This site on a BetR domain-containing protein from Ruminococcus mixes greasy and charged chemistry. An antibody Fv must cover an exposed tryptophan and nearby methionine and valine side chains while accommodating the lysines and arginines around them. All structures and binding effects described here come from computation, not experiment.

Target sequence: MTDTQLLMSCIKNCKLNVKSVAAQLNLTRQGFWKKITGRSEFKQSEIGKLTRLLKLDVDTQYKIFFANAVD

Starting Fv: VH: EVQLVESGGGLVKPGGSLKLSCAASGFTFSKYHMSWVRQTPEKRLELVAHISHDGSSKYYPDTVKGRFTISRDNAKNTLYLQMSSLKSEDTAMYYCTRNYGNALIFEYWGQGTTLTVSS VL: DIVMTQSHKFMSTSVGDRVSITCKASQDVDEFLAWYQQRPGQSPKLLIYSADARHTGVPDRFTGSGSGTDFTFTISSVQAEDLAVYYCQQILKLPTTFGGGTKLEIK

Structure prediction before any mutation:
């Protein structure tokens, strides 16, 4: 389950915005918003791209994408 | 149709305790994160507590941390807020809310229940 | 905490008018902003999330715009039932915080 608050914070800390990150993932703004909020799941390729783009360390990546497994 | 019905509000003296309940219906309660949001007499809105769908994660702002406890009973479709060490600043209308996905966006609100903390 | 400022506590308008309510964040919150409506005697209702996305069932006369620190909520043609207090909310940082509200009065 995606940690929305932590992910949004990471986007902002890298001086990025929803529009530019969505474009990097080949997603619409609304499609990306659904994934940020957990209404839709990220693909493994998207997690990889986000990790590089946001410069996530292993601990932060785990906290954002993997700390709460899908029910 | 999503329905959230709060109860348990009342008049309490400073230092007292009170437990609020919220009965949920019209949706699969155990699939949704829930929050308590309060509205002060000055009409300011404040998050007071948040709980994940399975109860494994909770959040409290510093203003209530240590005094309030959010909990849920998914078998009874009920959300709770246990409040202790109550202060006059806790006087407010307390709303039960269902979150929009994993975000702290309050998609549906109950009618609210009033807490008054007064000597 | 991020302070959300709605500089106009009251605004007066007439049915059919276009009205805009502003909200300013003390820090850049990107698009992570929501708008709520609270009619007299009712609980708040979510109208807009992600700065400009309408929640289900919200009429298209309600629009949101802006990013960063400056946000605008617009009613394109005010109806009598739009008498309410309107609140903005930043959802980027904990604790999530609301503006003080803008009461729209209908002449």
């Amino acid at each position: 389950m995606t940690d929305t608050q932590l992910l949004m914070s990471c986007i902002k800390n890298c001086k990025l915005n929803v529009k530019s990150v969505a474009a990097q993932l080949n997603l619409t703004r609304q499609g990306f918003w659904k994934k940020i909020t957990g209404r839709s799941e990220f693909k493994q390729s998207e997690i990889g791209k986000l990790t590089r783009l946001l410069k996530l360390d292993v601990d932060t990546q785990y906290k954002i994408f993997f700390a709460n497994a899908v029910d | 149709e999503v329905q959230l019905v709060e109860s348990g509000g009342g008049l309490v003296k400073p230092g007292g305790s009170l437990k609020l309940s919220c009965a949920a219906s019209g949706f699969t309660f155990s699939k949704y994160h829930m929050s308590w949001v309060r509205q002060t007499p000055e009409k300011r809105l404040e998050l007071v507590a948040h709980i994940s769908h399975d109860g494994s994660s909770k959040y409290y702002p510093d203003t209530v941390k240590g005094r309030f406890t959010i909990s849920r009973d998914n078998a009874k479709n009920t959300l709770y807020l246990q409040m202790s060490s109550l202060k006059s600043e806790d006087t407010a209308m307390y709303y039960c809310t269902r979150n929009y996905g994993n975000a702290l966006i309050f998609e549906y609100w109950g009618q609210g229940t009033t807490l008054t903390v007064s000597s | 905490d991020i302070v959300m400022t709605q500089s106009h506590k009251f605004m007066s308008t007439s049915v059919g008018d276009r009205v805009s309510i502003t909200c300013k964040a003390s820090q850049d919150v990107d698009e992570f902003l929501a708008w709520y409506q609270q009619r007299p005697g009712q609980s708040p209702k979510l109208l807009i999330y992600s700065a400009d996305a309408r929640h289900t069932g919200v009429p298209d006369r309600f629009t949101g715009s802006g990013s960063g620190t400056d946000f605008t909520f617009t009613i394109s043609s005010v109806q009598a039932e739009d008498l309410a207090v309107y609140y903005c909310q930043q959802i980027l940082k904990l604790p999530t915080t609301f503006g003080g509200g803008t009461k729209l009065e209908i002449k």

Numbering is sequential along each chain rather than following an antibody scheme. Antibody residues are labelled heavy or light, and unlabelled residues belong to the target. Each round modifies the reference, the best design so far, which is initially the starting Fv.

## Round 1

Heavy Y100R + light K93N replaces a CDR-H3 tyrosine lying against Thr37 and Arg39 and a CDR-L3 lysine that grazes Gln5. Predicted affinity is much lower, and the complex cannot be placed reliably. Losing the aromatic ring may be responsible, though the two substitutions cannot be separated.

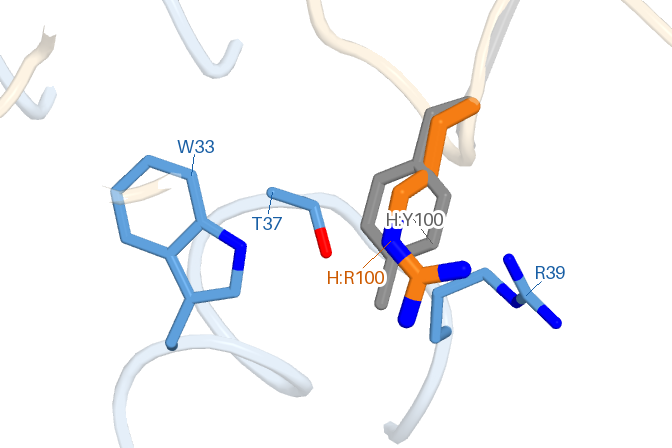
Heavy Y100R, overlaid on the earlier design's pose near Trp33, Thr37 and Arg39, with the old side chain gray, the new one orange and target residues blue. Only one of the repeated predictions is pictured each time, with dashes for its possible hydrogen bonds; the text counts only contacts that most of the models share.

## Round 2

Light F32V + L92I alters two hydrophobic contacts. In CDR-L1, light Phe32 covers Met8, Val18 and Trp33, while light Leu92 touches Met8 and Lys12 and hydrogen-bonds to Gln5 through its backbone. The pair is predicted to impair binding severely, leaving no dependable pose. Valine probably cannot span the patch, and isoleucine's branching may fit poorly.

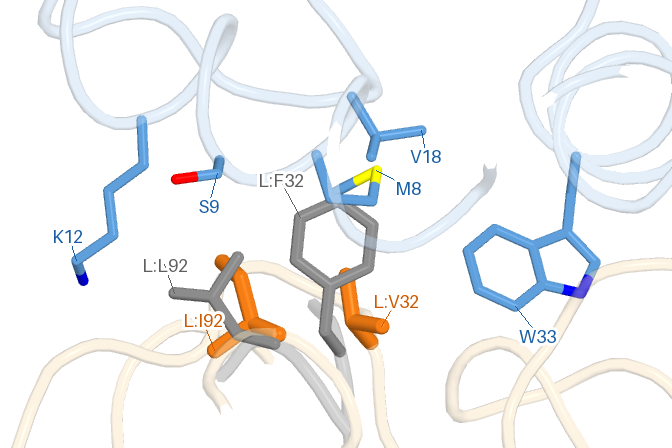
Light F32V + L92I beside Met8, Lys12, Val18 and Trp33.

## Round 3

Heavy Y100W + light F32K enlarges the ring against Thr37 and Arg39 and puts lysine where phenylalanine meets Met8, Val18 and Trp33. Predicted affinity falls sharply, and the binding geometry is uncertain. Burying a charge in that nonpolar patch is the likelier cost, so the round says little about tryptophan.

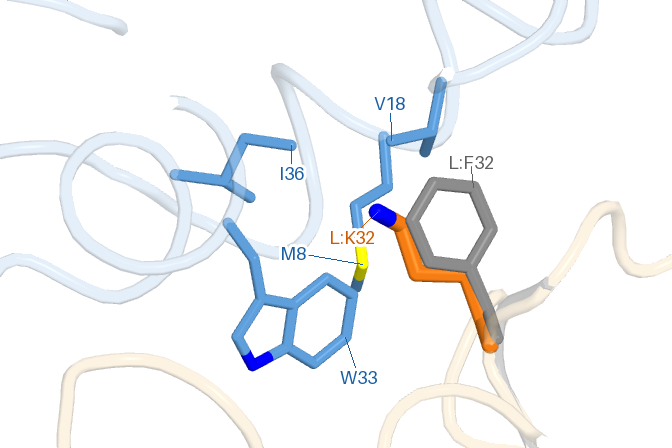
Light F32K, overlaid on the earlier design's pose near Met8, Val18, Trp33 and Ile36.

## Round 4

Heavy Y100S + light L92Y shrinks the side chain beside Thr37 and Arg39 and enlarges the one on Met8 and Lys12. Predicted affinity is far lower, with no trustworthy model of the complex. Serine gives up the ring's surface, and tyrosine may crowd the target helix; either could suffice.

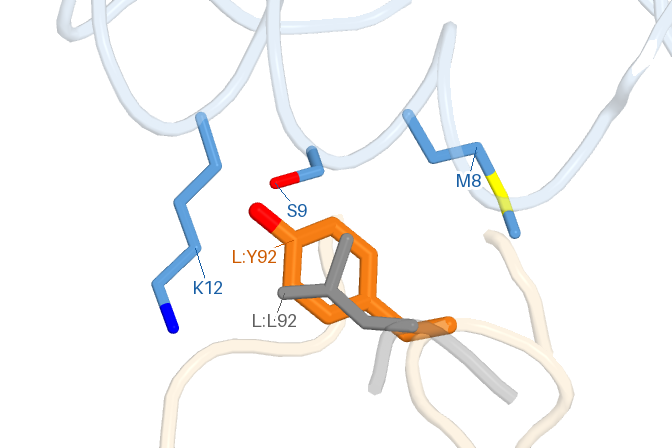
Light L92Y near Met8, Ser9 and Lys12.

## Round 5

Light E31D shortens a CDR-L1 acid that touches Val18 and forms a salt bridge with Arg29. This is predicted to improve binding, and the variant becomes the reference.

Light Asp31 keeps the salt bridge and lies against Arg29 instead of Val18. Elsewhere, light Asp30 pairs with Lys12, the light Ser50 backbone hydrogen-bonds to Arg29, and heavy Tyr100 reaches Trp33. The shorter acid probably lets the surrounding loops settle closer without sacrificing the charge pair.

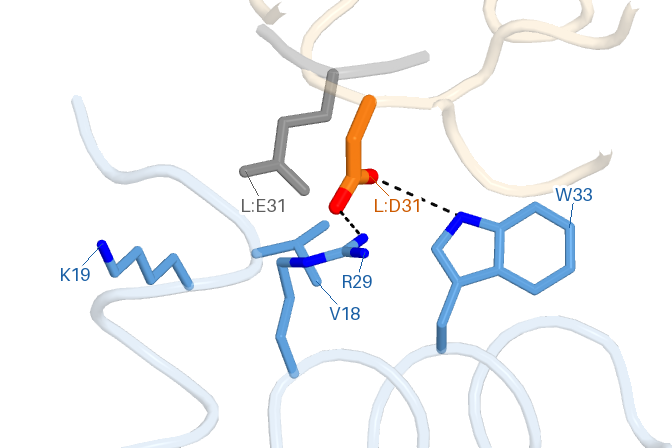
Light E31D among Val18, Lys19, Arg29 and Trp33.

## Round 6

Light S50N enlarges a CDR-L2 serine that rests on Trp33 and hydrogen-bonds to both it and Arg29. Predicted affinity is lower. Asparagine keeps the backbone bond and the contact with Trp33, but its side chain bonds to Gln30 instead, and heavy Tyr100 loses Trp33. The small hydroxyl apparently suits this space better than an amide.

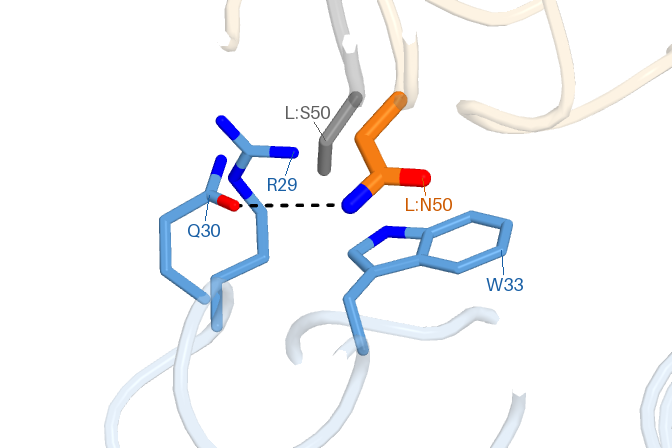
Light S50N with Arg29, Gln30 and Trp33.

## Round 7

Heavy Y100W + F106K replaces the tyrosine now touching Trp33 and Arg39, along with a phenylalanine that has no lasting target contact. Predicted affinity is essentially unchanged, so the reference stands. Heavy Trp100 touches Trp33, Thr37 and Arg39, while heavy Lys106 stays off the target. Tryptophan evidently fits, although the lysine could mask a benefit.

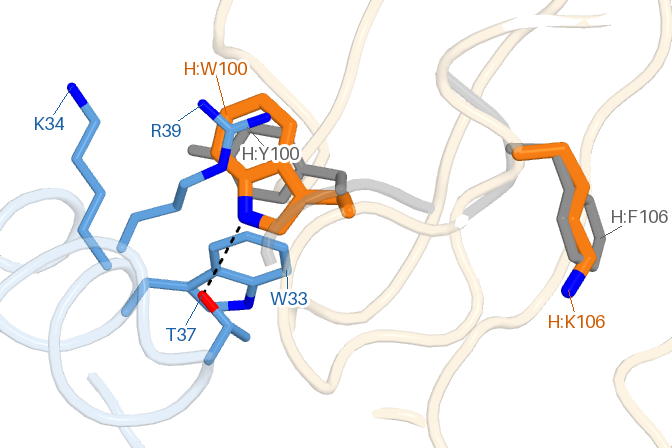
Heavy Y100W + F106K, shown with Trp33, Lys34, Thr37 and Arg39.

## Round 8

Heavy S52R + light A53I changes a CDR-H2 serine with no persistent target contact and a CDR-L2 alanine that brushes Gln30. The combination is predicted to impair binding.

Heavy Arg52 finds no steady partner. Light Ile53 presses against Arg29 and Gln30, but light Asp28 and Asp30 lose their salt bridges to Lys12, and heavy Ala103 leaves Thr37. Added bulk may shift the Fv, trading charge pairs for local packing.

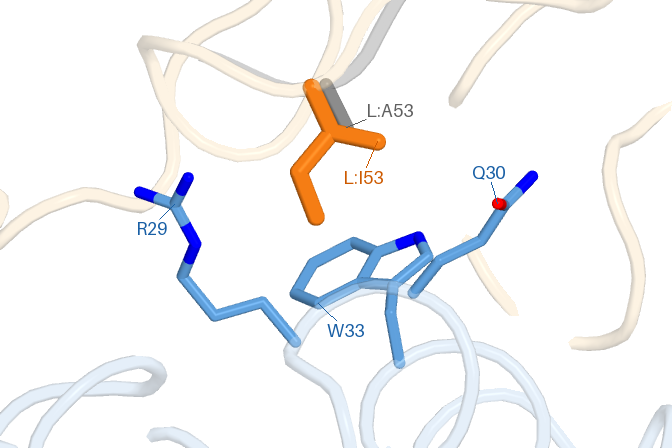
Light A53I near Arg29, Gln30 and Trp33, with the old binder overlaid on the new pose.

## Round 9

Heavy N102F + light D31Y puts rings at two polar positions. Heavy Asn102 touches Met1 and Thr37 and hydrogen-bonds to the backbones of Thr2 and Thr37; light Asp31 pairs with Arg29. Predicted affinity drops steeply, and no convincing pose emerges. Phenylalanine offers no side-chain hydrogen bond and tyrosine no charge, so both changes plausibly contribute.

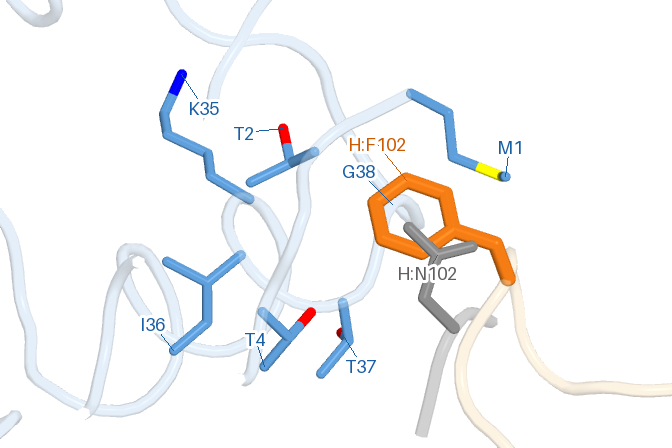
Heavy N102F near Met1, Thr2, Ile36 and Thr37.

## Round 10

Light L92V + K93H shortens the leucine that touches Met8 and bonds to Gln5 through its backbone, and replaces the lysine skimming Gln5. A large loss of affinity is predicted.

Light Val92 retains Met8 but loses the Gln5 bond, and light His93 meets Lys12. The salt bridge from light Asp30 to Lys12 disappears, as do CDR-H3 contacts with Trp33 and Thr37. Reshaping CDR-L3 seems to disturb the wider interface.

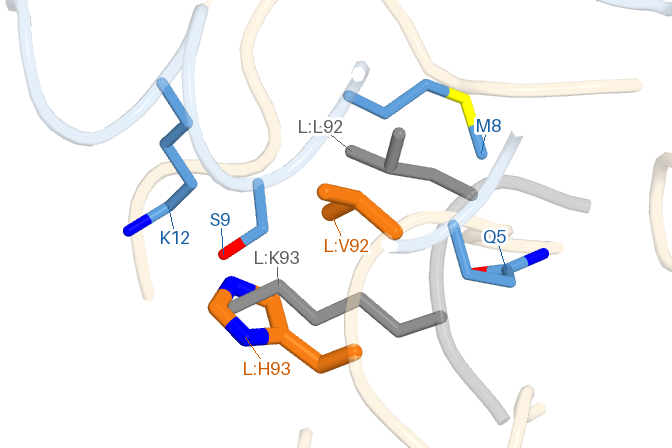
Light L92V + K93H beside Gln5, Met8, Ser9 and Lys12.

## Round 11

Light D30E + D52Q lengthens one acid and neutralizes another. Light Asp30 pairs with Lys12, touches Asn17 and Val18, and hydrogen-bonds to the Val18 backbone; light Asp52 engages Arg29 and Gln30. These substitutions are predicted to impair binding greatly, and the pose is unresolved. Glutamate may overshoot the backbone site, while glutamine cannot form a salt bridge.

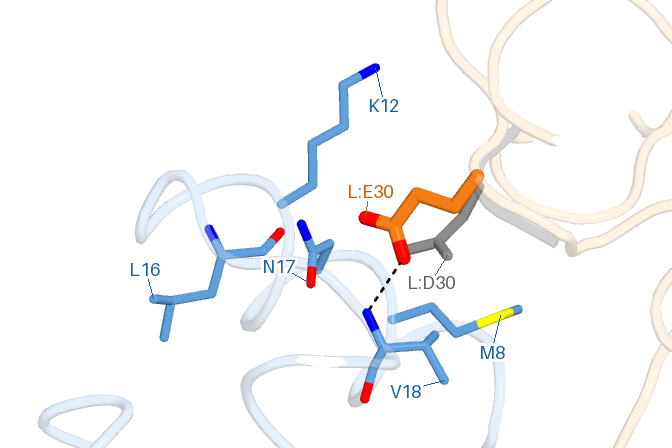
Light D30E near Lys12, Asn17 and Val18.

## Round 12

Heavy H53S removes a CDR-H2 histidine that only lightly contacts Met1. Predicted affinity stays about level, and the reference is retained. Serine makes no lasting target contact, suggesting that the ring contributes little at this edge.

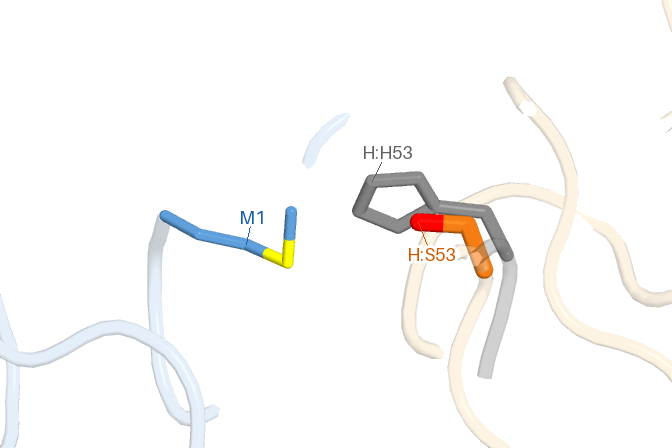
Heavy H53S beside Met1.

## Round 13

Heavy Y100E + I105L puts an acid in place of the ring on Trp33 and Arg39, and swaps a CDR-H3 isoleucine on Trp33 for its isomer. Predicted affinity is much lower, and no reliable arrangement is found. Glutamate could in principle pair with Arg39, but that apparently cannot replace aromatic packing.

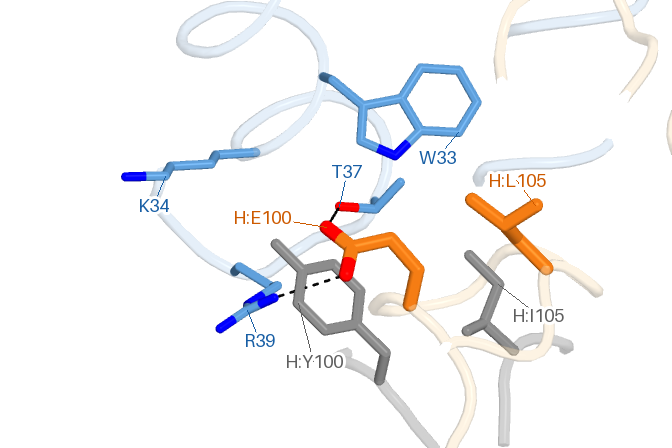
Heavy Y100E + I105L with Trp33, Lys34, Thr37 and Arg39.

## Round 14

Heavy Y100W + I105L changes the same tyrosine, on Trp33 and Arg39, and the same isoleucine, on Trp33. Predicted affinity is higher, and both substitutions enter the reference.

Heavy Trp100 spans Trp33, Lys34 and Arg39 and hydrogen-bonds to Thr37, while heavy Leu105 stays on Trp33. The indole likely helps by combining a broad face with a hydrogen-bond donor. This variant differs from round 13 only at heavy position 100, so tryptophan is clearly preferred to glutamate, but its share of the gain over the previous reference is unknown.

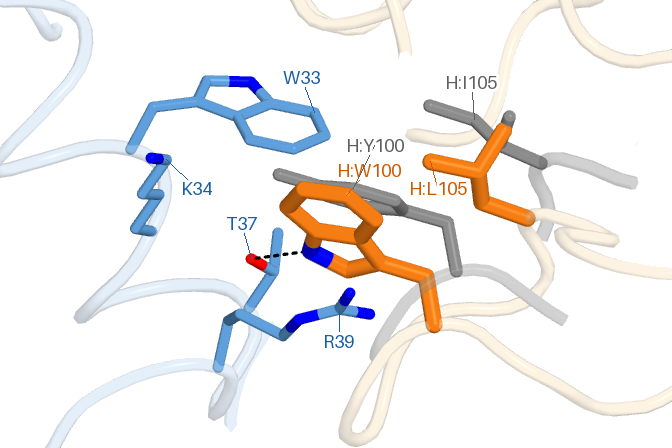
Heavy Y100W + I105L with Trp33, Lys34, Thr37 and Arg39.

## Round 15

Light D31L + F32G removes the acid that pairs with Arg29, touches Val18 and hydrogen-bonds to Trp33, together with the ring covering Met8, Val18, Trp33 and Ile36. Binding is predicted to be badly impaired, with no well-defined complex. Leucine cannot supply the polar interactions, and glycine probably leaves a cavity.

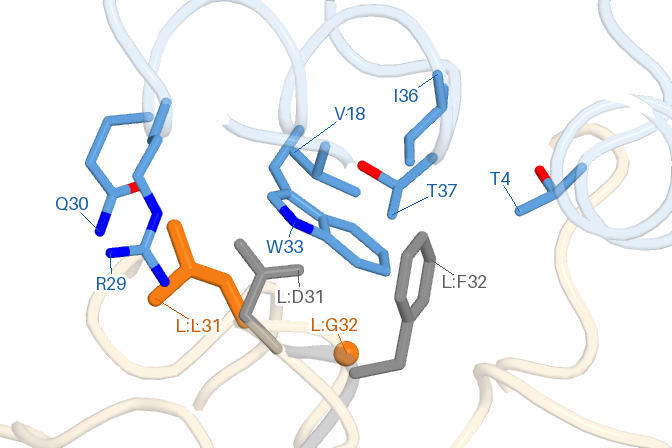
Light D31L + F32G among Val18, Arg29, Trp33 and Ile36.

## Round 16

Heavy W100Y + light D31E restores two starting residues, replacing the tryptophan that contacts Trp33, Lys34, Thr37 and Arg39 and the aspartate that contacts Val18, Arg29 and Trp33. Predicted affinity is far lower.

Heavy Tyr100 touches only Thr37 and Arg39. Light Glu31 still pairs with Arg29, but light Ser50 loses its bonds to that arginine, and light Asp30 loses its bridge to Lys12. This largely reverses the contact gains of round 5, supporting the view that acid length matters. Heavy Leu105 does not compensate.

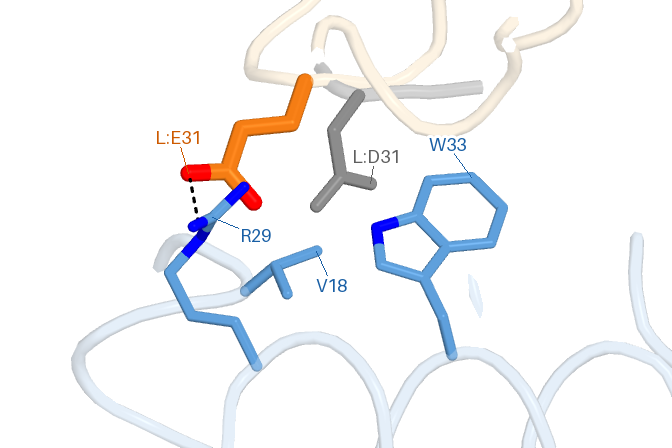
Light D31E beside Val18, Arg29 and Trp33.

## Round 17

Heavy L105V + light A53S shortens the leucine on Trp33 and adds a hydroxyl to the alanine against Gln30. The predicted effect is to impair binding.

Light Ser53 hydrogen-bonds to Gln30, but heavy Val105 scarcely reaches Trp33. The hydrogen bonds from heavy Trp100 to Thr37 and from light Asp31 to Trp33 also vanish. Looser packing around Trp33 probably outweighs the new polar contact.

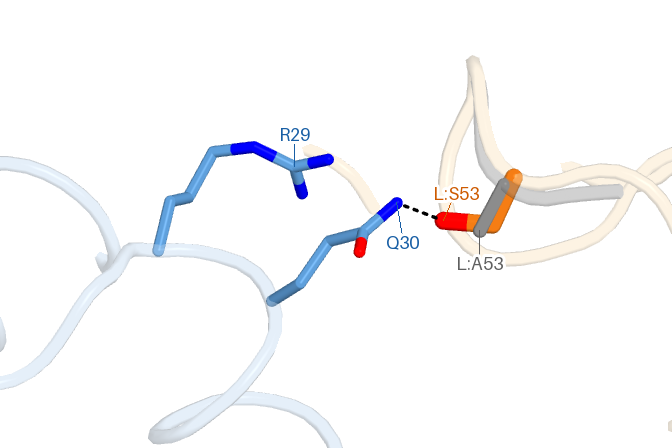
Light A53S next to Arg29 and Gln30.

## Round 18

Light F32Y + L94I adds a hydroxyl to the ring on Met8, Val18, Trp33 and Ile36, and replaces a CDR-L3 leucine that just reaches Gln5. The pair is predicted to improve binding and is carried forward.

Light Tyr32 keeps Met8, Val18 and Trp33 but not Ile36, and light Ile94 sits more firmly on Gln5. The backbones of light Asp28 and Asp31 gain hydrogen bonds to Lys12 and Trp33, respectively, while light Asp30 releases Lys12. A subtle reseating may explain the gain, but the contacts do not show which substitution drives it.

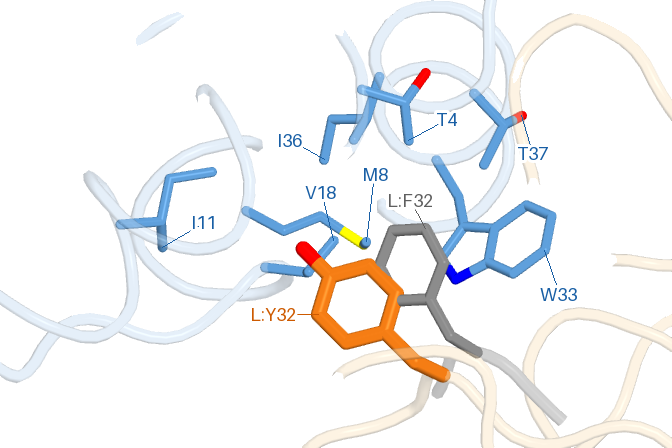
Light F32Y among Met8, Val18, Trp33 and Ile36.

## What the predictions favor

The best design is the round 18 variant, carrying heavy Y100W + I105L and light E31D + F32Y + L94I. Its interface is modelled with confidence, and its predicted affinity is much higher than that of the starting Fv.

Final Fv: VH: EVQLVESGGGLVKPGGSLKLSCAASGFTFSKYHMSWVRQTPEKRLELVAHISHDGSSKYYPDTVKGRFTISRDNAKNTLYLQMSSLKSEDTAMYYCTRNWGNALLFEYWGQGTTLTVSS VL: DIVMTQSHKFMSTSVGDRVSITCKASQDVDDYLAWYQQRPGQSPKLLIYSADARHTGVPDRFTGSGSGTDFTFTISSVQAEDLAVYYCQQILKIPTTFGGGTKLEIK

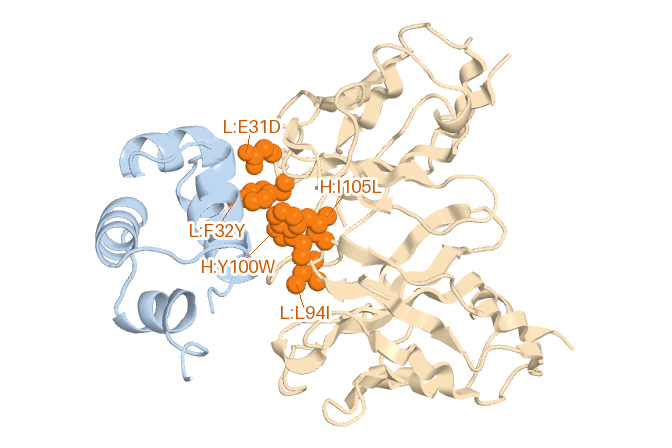
The final complex, with the target pale blue, the binder pale orange and side chains that differ from the start as orange spheres.

The predictions favor enclosing Trp33 with aromatic and aliphatic side chains. Light position 32 suits tyrosine or phenylalanine, which also cover Met8 and Val18. Heavy position 100 suits a large aromatic, with tryptophan also bonding to Thr37, and heavy position 105 appears to need the reach of leucine or isoleucine. Light Tyr49 and Ile91 complete the enclosure, while light Leu92 and Ile94 cover Met8 and Gln5.

Around this core, the models favor short polar side chains: light Asp31 and Asp52 at Arg29, light Asp28 at Lys12, light Asp30 at the Val18 backbone, a small serine at light position 50, and heavy Asn102 at the backbones of Thr2 and Thr37. Heavy Glu107 pairs with Arg39, although the nearby like charge of heavy Arg98 may be a liability.

Most substitutions were tested in pairs, so individual preferences remain inferences. The predictions argue against small or charged replacements for the rings at heavy 100 and light 32, against lengthening or neutralizing the acids at light 30, 31 and 52, and against reshaping light Leu92 or adding bulk at light 50 and 53.